# Antibody recognition of a bacterial cytidyltransferase-like domain

The surface covered by this antibody Fv spanned helices, strands and loops of a bacterial cytidyltransferase-like domain-containing protein. Aromatic and aliphatic side chains lay there among charged and polar ones.

Target sequence: MGALLLRGYSRLHRGAVVKVGLTSGVFDLIHYGHLVYLERCKAQCGKLIVGVDSDRMVKEAKGPLRPLIPELERLQMVQSLAHVDAAFMINCLEDLDYMVRAFQVNLVFKHEGFLDIDNVIGVRGTQAELCIIPDVPGLRSTSSIIEDILEKHRG

Starting Fv: VH: QVQLVQSGAEVKKPGASVKVSCRASGYTFTDFFLHWVRQAPGQGLEWMGWSNPSNGVTNYTQKFQGRVTLTTDTSINTAYMELSRLRPDDTAVYYCARKLFSRDEGSGFEPWGQGTLVTVSS VL: QSVLTQPPSASGSPGQSVTISCTGTSNAVVKLDFVSWYQHHPGKAPKLMIYEVSKRPSGVPDRFSGSKSGNTASLTVSGLQAEDEADYYCNSIGISQQEVFGGGTKLTVL

Here is the predicted structure of the unmutated complex.
């Protein structure tokens, strides 16, 4: 009796559900590295949801000179990318927890350089699993682009 | 039997507060967010906010920020919505609803409470 | 509502089909991939009819169907019956995870 019920439950779950992935970030001055990252996330799921950090959250994390592009423009840019199924503003860390639960997220993606793997919002205590996406060596970052601009356009 | 049972109708004067209860049964209370939605006479459904029973975190629409307080008591599987500084245009039927999110059951508000009429008049 | 716009009314005769639209406005970003539809008879709690655009909960007749195209979701009621006379609301999630309801459509069965 119990074994049959467990087998039936298992079979109903296997292959029946499109996996939902979630990642978040600033996405300021969108560059090829952002596109490769999102493509790699999308390759692991059927639906990719992306959180975009608010201006306030970016200023708290990176200081008053960031972001260069306002939050609603960054959101619309991300929403327009081919591998993004839906994009949402992240106004506080609790928004990520809500998104994991409300969208039944299976995979939370972080890039290879992320170090705080034990404290990923939306993973501990949920059905979601952490998935680390490898970096592609040699691609530019938003910071390196800014440095290049300053070097090349020094008055 | 998954259900949400709300407290009875209330009549209040302007400036008072009201606290509506919503008792859950038939499911694990802390697994799902509880939402509150109201409908004023002749109007549509208006979302007020949600609470997460597992950790007490809440989210309110801007319209109700500062007047609404959503709480839960997990020992009795009950959610509460308190609305302060009542005005006559707060007259409405107030619903609690569970946000269903499950790989097998889908997404959406299910179930809803039966509704609680709050009348605010002089 | 300015965020999700529904026609205020719709009507049809028994046996016909009626389609109710739900359109997101240009001043807000609402994720229609997660749209749900609710039927609301006066004096009762709302009832979930469609979720995730086109999926039907158990117990909802297959004459209720959902779709979307661009920034407009649609609920279609075919084989219209007297009991279908009700208010219908679309709902989805806004860009800051708020829940948004359309203004509602009163469906009249002639």
């Amino acid at each position: 009796m119990g074994a049959l019920l467990l087998r039936g439950y298992s079979r109903l779950h296997r292959g029946a559900v499109v996996k939902v992935g979630l990642t978040s970030g600033v996405f300021d001055l969108i560059h090829y590295g952002h596109l490769v990252y999102l493509e790699r996330c999308k390759a692991q799921c059927g639906k990719l949801i992306v959180g975009v950090d608010s201006d306030r959250m970016v200023k708290e994390a990176k200081g008053p000179l960031r972001p260069l592009i306002p939050e609603l423009e960054r959101l619309q840019m991300v929403q327009s990318l081919a591998h993004v199924d839906a994009a949402f503003m992240i106004n506080c860390l609790e928004d990520l927890d809500y998104m994991v639960r409300a969208f039944q997220v299976n995979l939370v993606f972080k890039h290879e350089g992320f170090l705080d793997i034990d404290n990923v919002i939306g993973v501990r205590g949920t059905q979601a699993e952490l998935c680390i996406i490898p970096d592609v060596p040699g691609l530019r970052s938003t910071s390196s682009i800014i440095e290049d601009i300053l070097e090349k356009h020094r008055g | 039997q998954v259900q949400l049972v709300q407290s009875g109708a209330e009549v209040k004067k302007p400036g008072a507060s009201v606290k509506v209860s919503c008792r859950a049964s038939g499911y694990t209370f802390t697994d799902f967010f509880l939402h509150w939605v109201r409908q004023a006479p002749g109007q549509g459904l208006e979302w007020m906010g949600w609470s997460n029973p597992s950790n007490g975190v809440t989210n309110y629409t801007q319209k109700f920020q500062g007047r609404v307080t959503l709480t839960t008591d997990t020992s009795i599987n009950t959610a509460y919505m308190e609305l302060s500084r009542l005005r006559p245009d707060d007259t409405a039927v107030y619903y609690c609803a569970r946000k269903l999110f499950s790989r097998d059951e889908g997404s959406g508000f299910e179930p809803w409470g039966q509704g609680t009429l709050v009348t605010v008049s002089s | 509502q300015s965020v999700l716009t529904q026609p205020p009314s719709a009507s049809g005769s028994p046996g016909q089909s009626v389609t109710i639209s739900c359109t997101g406005t240009s001043n807000a970003v609402v994720k229609l991939d997660f749209v749900s539809w609710y039927q609301h008879h006066p004096g009762k709690a709302p009832k979930l009819m469609i979720y995730e655009v086109s999926k039907r909960p158990s117990g909802v007749p297959d004459r209720f169907s959902g779709s979307k195209s661009g920034n407009t979701a649609s609920l279609t009621v075919s084989g219209l019956q007297a009991e279908d006379e009700a208010d219908y609301y679309c709902n989805s999630i806004g860009i800051s995870q708020q829940e948004v309801f359309g203004g509602g459509t009163k469906l009249t069965v002639l």

All structures and binding changes came from computational prediction, and none was measured. The prefixes H: and L: mark the antibody's heavy and light chains, each numbered sequentially, and unprefixed residues belong to the target. Each variant was compared with its parent, the best design up to that point.

At the outset, H:Phe33, H:His35, H:Trp50 and L:Glu99 surrounded the helical residue Tyr98. The light chain also reached Ile49, Phe88 and Phe103.

## 1. Light-chain CDR1 and CDR3

Variant L:V30G/L:D33F/L:I93L/L:S96N was predicted to be strongly affinity-enhancing. L:Asp33 had only grazed Lys47, whereas phenylalanine lay against Lys47, Ile49, Asp85, Ala86 and Phe103. L:Leu93 added Tyr98 to its predecessor's contacts with Phe88 and Phe103. L:Gly30 brushed Gln79, L:Lys31 gained backbone hydrogen bonds to Gln79 and Val84, and position L:96 lost its bond to Asn91.

Better coverage of a largely nonpolar patch probably helped, though no single change could be credited. This variant became the parent.

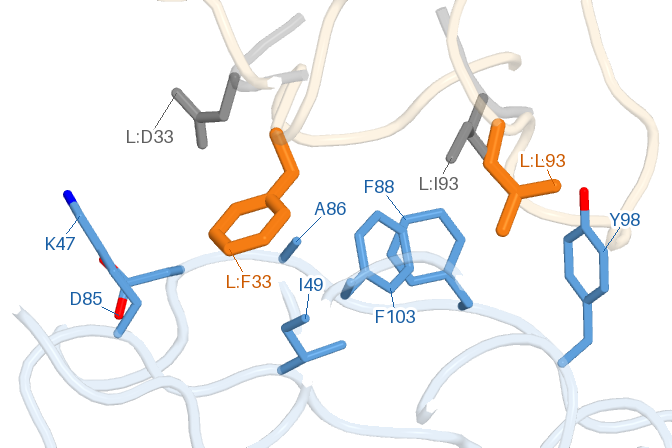
L:I93L and L:D33F beside Lys47, Ile49, Phe88, Tyr98 and Phe103, with old side chains gray, new ones orange and target residues blue. Only one of the repeated predictions is pictured each time, with dashes for its possible hydrogen bonds; the text counts only contacts that most of the models share.

## 2. Heavy-chain CDR1

The computed binding outcome for H:F33L, relative to the parent, was a large loss. Leucine still rested on Tyr98, so the contacts alone did not explain it. A flat aromatic ring may have fitted the tyrosine better than a branched chain.

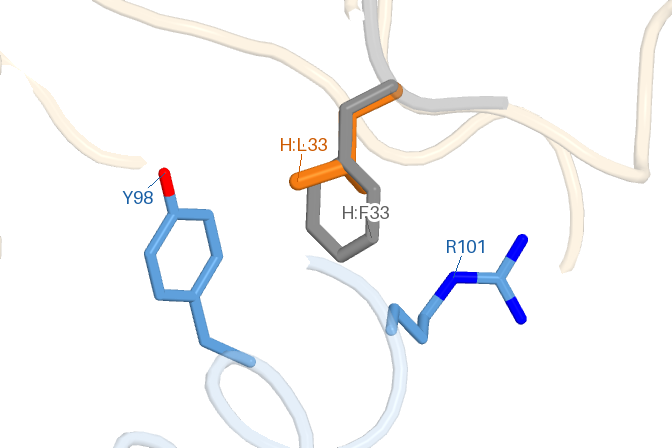
H:F33L near Tyr98 and Arg101, with the parent laid onto the new pose.

## 3. Both CDR3 loops

Under H:F101Y/L:L93M/L:E99W, predicted affinity fell sharply. No reliable binding arrangement emerged. All three original residues had contacted Tyr98, L:Glu99 through a hydrogen bond, so the changes may together have disrupted its enclosure.

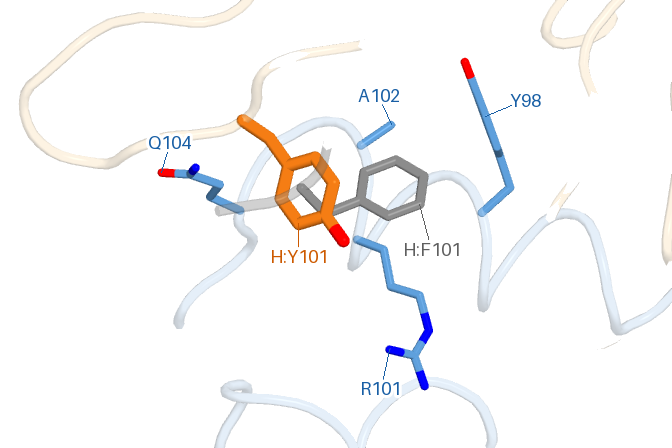
H:F101Y with Tyr98, Arg101, Ala102 and Gln104.

## 4. Heavy-chain CDR2 and two light-chain loops

Variant H:W50N/L:S26N/L:L93F was modelled as strongly affinity-lowering. Its placement on the target was uncertain. In the parent, H:Trp50 had covered Glu94 and Tyr98, the L:Ser26 backbone had bonded to Gln76, and L:Leu93 had nestled among three aromatic rings. Losing the broad indole and crowding those rings were both plausible causes.

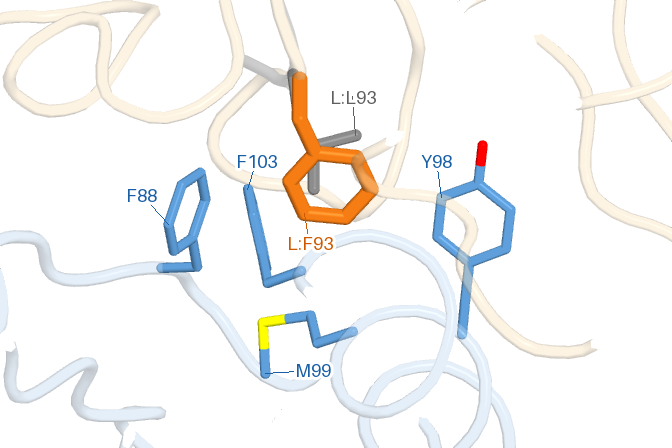
L:L93F near Phe88, Tyr98, Met99 and Phe103, with the variant laid onto the parent's pose.

## 5. Light-chain CDR1 and both CDR3 loops

For H:F101D/L:F33M/L:Q97K, the predicted outcome was a large loss. The antibody shifted, and H:Asp101 retained none of phenylalanine's contacts with Tyr98, Arg101, Ala102 and Gln104. L:Met33 kept only Lys47 and Asp85. L:Lys97 formed a salt bridge with Asp95, which apparently could not offset the lost nonpolar packing.

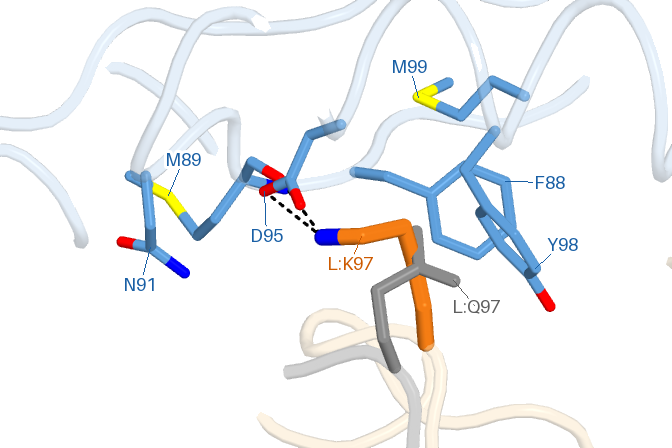
L:Q97K near Phe88, Met89, Asp95 and Met99, with the parent laid onto the new pose.

## 6. Heavy-chain CDR1

Under H:F33S, computed affinity dropped steeply. Serine scarcely reached Tyr98, against which phenylalanine had rested. Together with the leucine result, this suggested that the site needed a broad ring as well as nonpolar character.

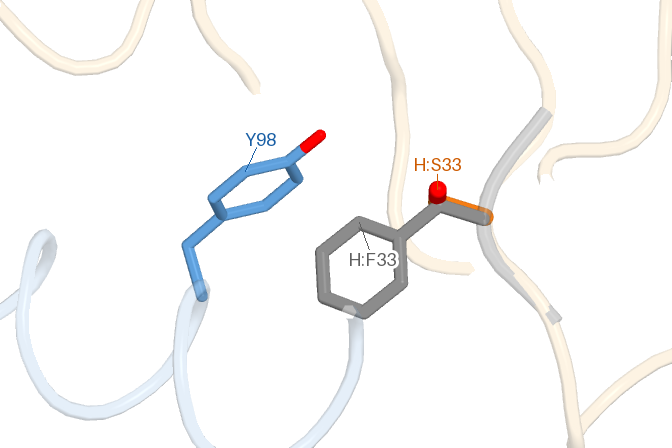
H:F33S beside Tyr98, with the parent laid onto the new pose.

## 7. Heavy-chain CDR3 and light-chain CDR1

Variant H:F101W/H:R103T/L:F34I was predicted to be affinity-lowering. Tryptophan preserved the packing on Tyr98, Arg101 and Ala102, but both heavy-chain positions lost backbone hydrogen bonds to Gln104. L:Ile34 still met Phe103, while L:Leu32 took over Lys47 and Ala86 from L:Phe33. Either the lost bonds or this rearrangement could have been costly.

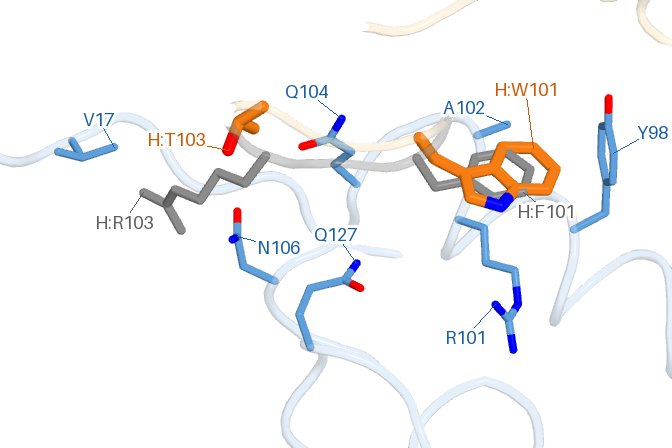
H:F101W and H:R103T near Tyr98, Arg101, Ala102 and Gln104.

## 8. Both CDR1 loops and heavy-chain CDR3

Against the parent, H:F33V/H:F101L/L:N27L/L:F34Y gave a computed loss in binding. H:Val33 still touched Tyr98, but H:Leu101 gave up Tyr98 and Gln104. L:Tyr34 maintained contact with Phe103, and position L:27 lost a marginal one with Gln76. Removing two rings from around Tyr98 was a likely contributor.

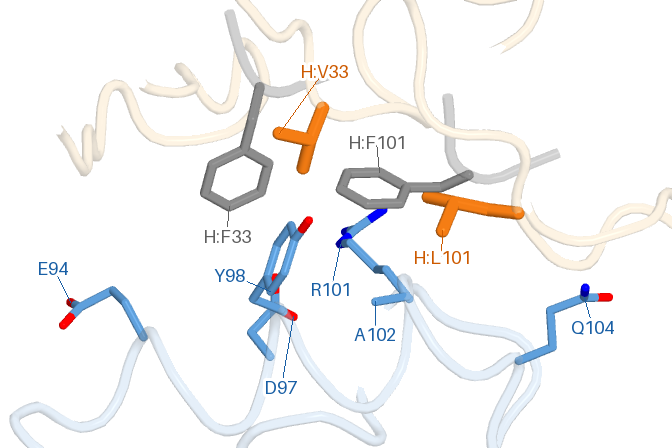
H:F101L and H:F33V near Tyr98, Arg101, Ala102 and Gln104.

## 9. Light-chain CDR3

Under L:E99R, predicted affinity fell sharply. The complex could no longer be modelled with confidence. Glutamate had hydrogen-bonded to Tyr98, presumably accepting from its hydroxyl. Arginine is longer, positively charged and a donor, and so was probably a poor substitute.

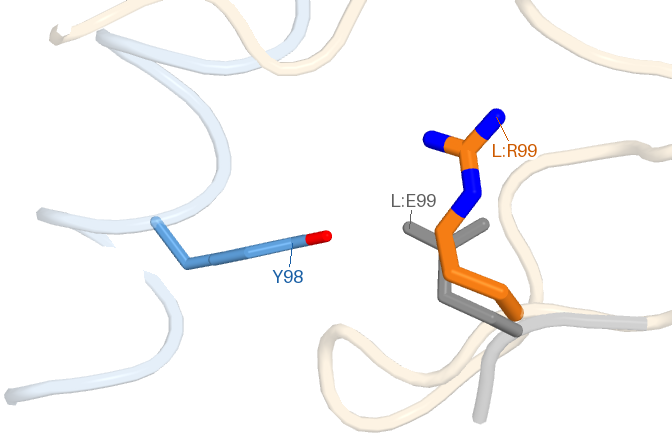
L:E99R beside Tyr98, with the variant laid onto the parent's pose.

## 10. Both CDR3 loops and light-chain CDR1

Variant H:S107W/L:F33I/L:L93V was modelled as affinity-lowering. Tryptophan reached Val20, Phe103 and Gln104, where serine had made only glancing contact. However, L:Ile33 lost Lys47, Ile49 and Phe103, and L:Val93 lost Tyr98. The smaller light-chain residues seemed to surrender more than tryptophan added.

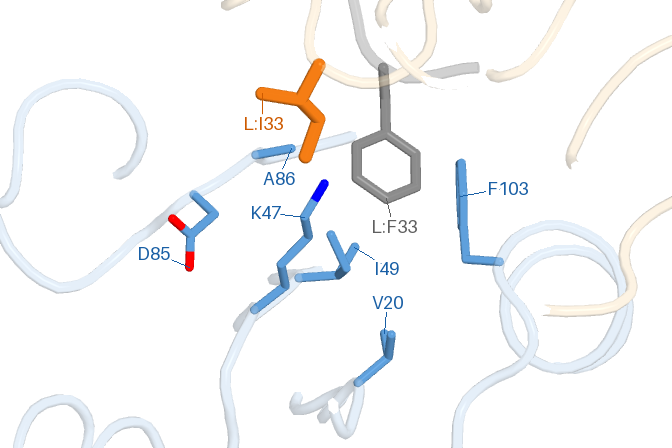
L:F33I near Lys47, Ile49, Asp85, Ala86 and Phe103.

## 11. Heavy-chain CDR2 and two light-chain loops

The predicted binding outcome for H:N55R/L:S26V/L:L93P was a loss. Asparagine had only brushed Glu94, whereas arginine formed salt bridges with Glu94 and Asp97, albeit close to the like-charged Arg101. L:Val26 kept the backbone bond to Gln76. L:Pro93 lost Tyr98, and L:Phe33 lost Lys47 and Ala86. Repulsion and poorer packing may have outweighed the new ion pairs.

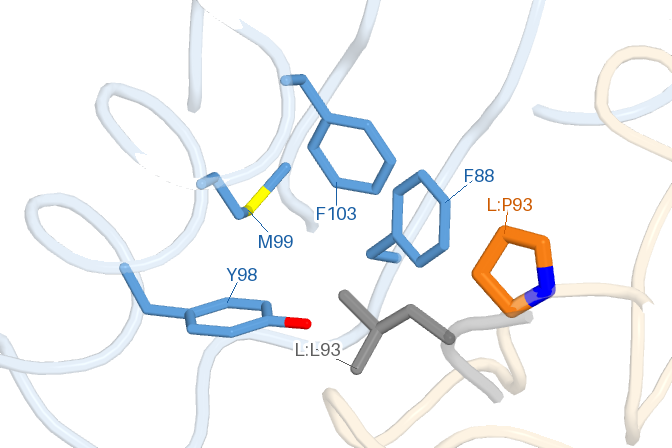
L:L93P among Phe88, Tyr98, Met99 and Phe103.

## 12. Light-chain CDR1 and both CDR3 loops

Under H:S107G/L:G30A/L:I95K, modelled affinity declined steeply. L:Ile95 had leaned on Leu75 and paired backbone to backbone with Met89, but lysine did neither. The antibody shifted, L:Lys31 lost its bonds to the Gln79 and Val84 backbones, and L:Leu93 left Phe88. The other two positions had made only faint contacts, making the loss of isoleucine the likeliest cause, although this was not isolated.

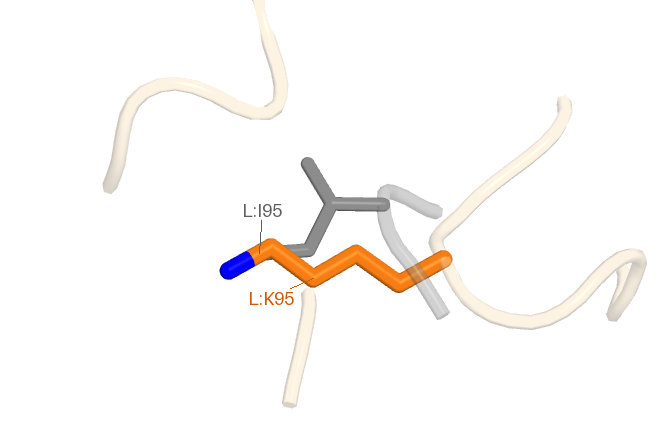
L:I95K, with the parent laid onto the new pose and no target residue close enough to be drawn.

## 13. Light-chain CDR3

Variant L:Q97A was predicted to be affinity-enhancing. Alanine kept contact with Asp95 but gave up glutamine's packing on Met99 and its hydrogen bond to the Met89 backbone. These losses did not explain the gain, although glutamine may have been cramped or costly to bury. This variant became the parent.

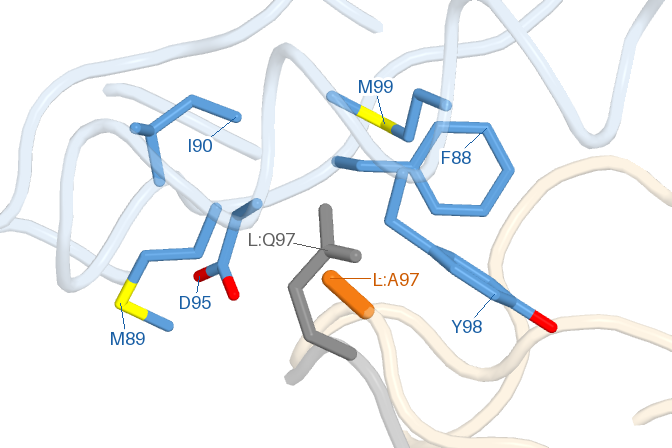
L:Q97A near Met89, Asp95 and Met99.

## 14. Two heavy-chain loops and light-chain CDR1

For H:N59D/H:F101L/L:N27R, the computed binding outcome was a large loss. H:Leu101 matched this parent's contacts with Arg101 and Ala102, and L:Arg27 settled against Gln76. H:Asp59, however, placed a negative charge near Asp95 where a neutral amide had been, suggesting repulsion.

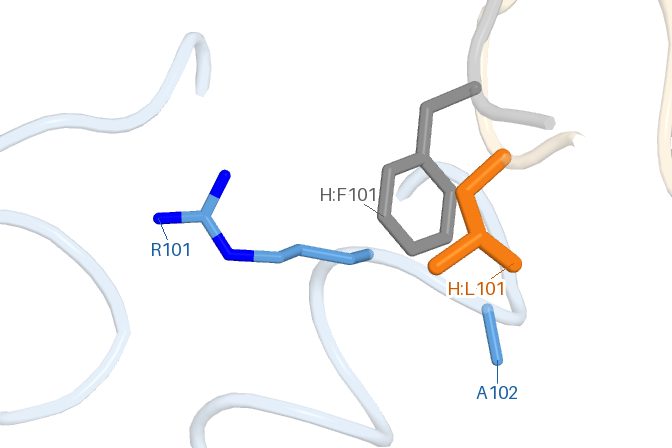
H:F101L beside Arg101 and Ala102.

## 15. Both CDR1 loops and heavy-chain CDR3

Under H:F33I/H:G106D/L:G30A/L:F33L, predicted affinity dropped sharply. H:Ile33 kept Tyr98 but lost Arg101, while L:Leu33 lost Val20, Asp85 and Ala86. L:Ala30 made only slight contacts, and H:Asp106 made no lasting ones. Aliphatic chains again appeared to cover less than the rings they replaced.

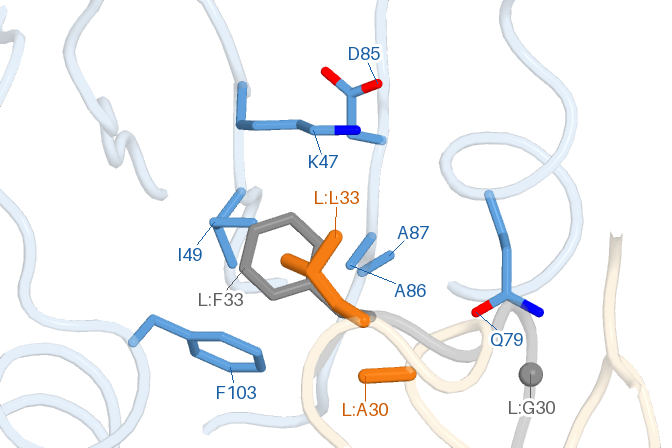
L:F33L and L:G30A near Lys47, Ile49, Ala86 and Phe103.

## 16. Light-chain CDR2 and both CDR3 loops

Variant H:F101M/L:E52N/L:N96Y was modelled as affinity-enhancing. Methionine reached Tyr98 in addition to Arg101 and Ala102, perhaps aided by its flexible, unbranched chain. L:Asn52 turned a faint contact with Gln104 into a hydrogen bond. L:Tyr96 lay against Leu72 and Met89, where asparagine had made only light contacts, and H:Arg103 gained a bond to the Gln127 backbone. The contributions could not be separated, and all three changes passed into the new parent.

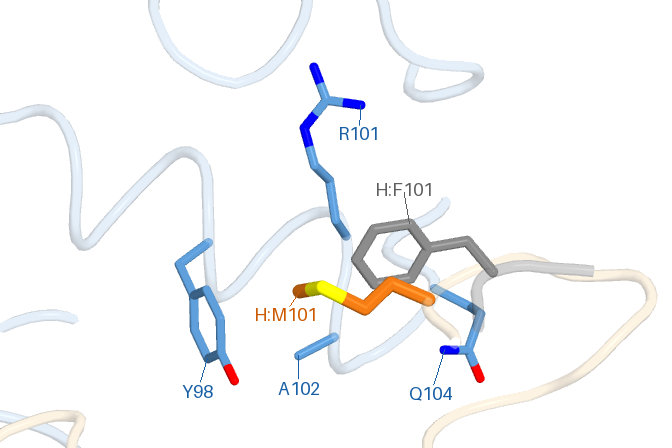
H:F101M near Tyr98, Arg101, Ala102 and Gln104.

## 17. Two heavy-chain loops and light-chain CDR1

The predicted binding outcome for H:W50F/H:N59L/H:G106P/L:F33Y was a large loss. The antibody adopted a different pose. H:Phe50 met Ala102 instead of Tyr98, H:Leu59 lay on both, and H:Pro106 made no lasting contact. L:Tyr33 left Val20, Lys47, Ile49 and Phe103 for Phe88 and the Ala87 backbone. The extent of the movement obscured which change was responsible.

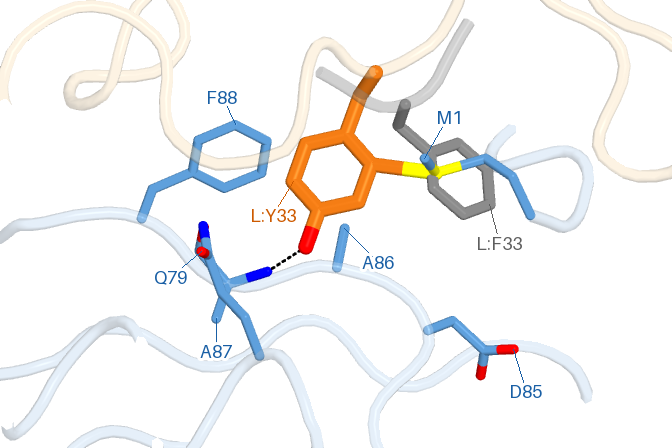
L:F33Y near Ala86, Ala87 and Phe88, with the parent laid onto the new pose.

## What the surface favored

Variant 16 was the best overall, with a confidently modelled interface and predicted binding far stronger than at the start. It carried H:F101M and L:V30G/L:D33F/L:E52N/L:I93L/L:S96Y/L:Q97A.

Final Fv: VH: QVQLVQSGAEVKKPGASVKVSCRASGYTFTDFFLHWVRQAPGQGLEWMGWSNPSNGVTNYTQKFQGRVTLTTDTSINTAYMELSRLRPDDTAVYYCARKLMSRDEGSGFEPWGQGTLVTVSS VL: QSVLTQPPSASGSPGQSVTISCTGTSNAVGKLFFVSWYQHHPGKAPKLMIYNVSKRPSGVPDRFSGSKSGNTASLTVSGLQAEDEADYYCNSLGIYAQEVFGGGTKLTVL

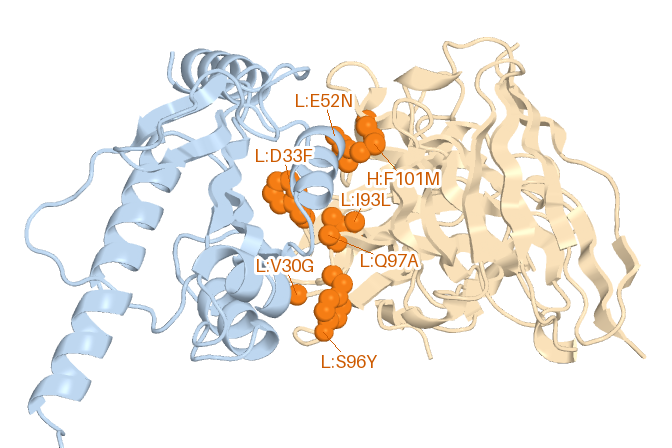
The final complex, with the target pale blue, the antibody pale orange and side chains that differ from the start as orange spheres.

The predictions favored enclosing Tyr98 with aromatic residues and a hydrogen-bond acceptor. Single changes supported phenylalanine at H:33 and glutamate at L:99, while H:His35, H:Trp50 and H:Met101 completed the enclosure. A single change also favored a small side chain at L:97.

On the evidence of combined changes, the patch formed by Ile49, Phe88 and Phe103 preferred phenylalanine at L:33 and leucine at L:93. Isoleucine at L:95 and tyrosine at L:96 suited the surface around Leu72, Leu75 and Met89. L:Lys31, L:Asn52 and H:Arg103 supplied surrounding hydrogen bonds.

The predictions argued against removing the ring at H:33 or L:33, reversing the charge at L:99, or introducing charge at H:59, H:101 or L:95. New salt bridges did not rescue variants that had given up nonpolar packing.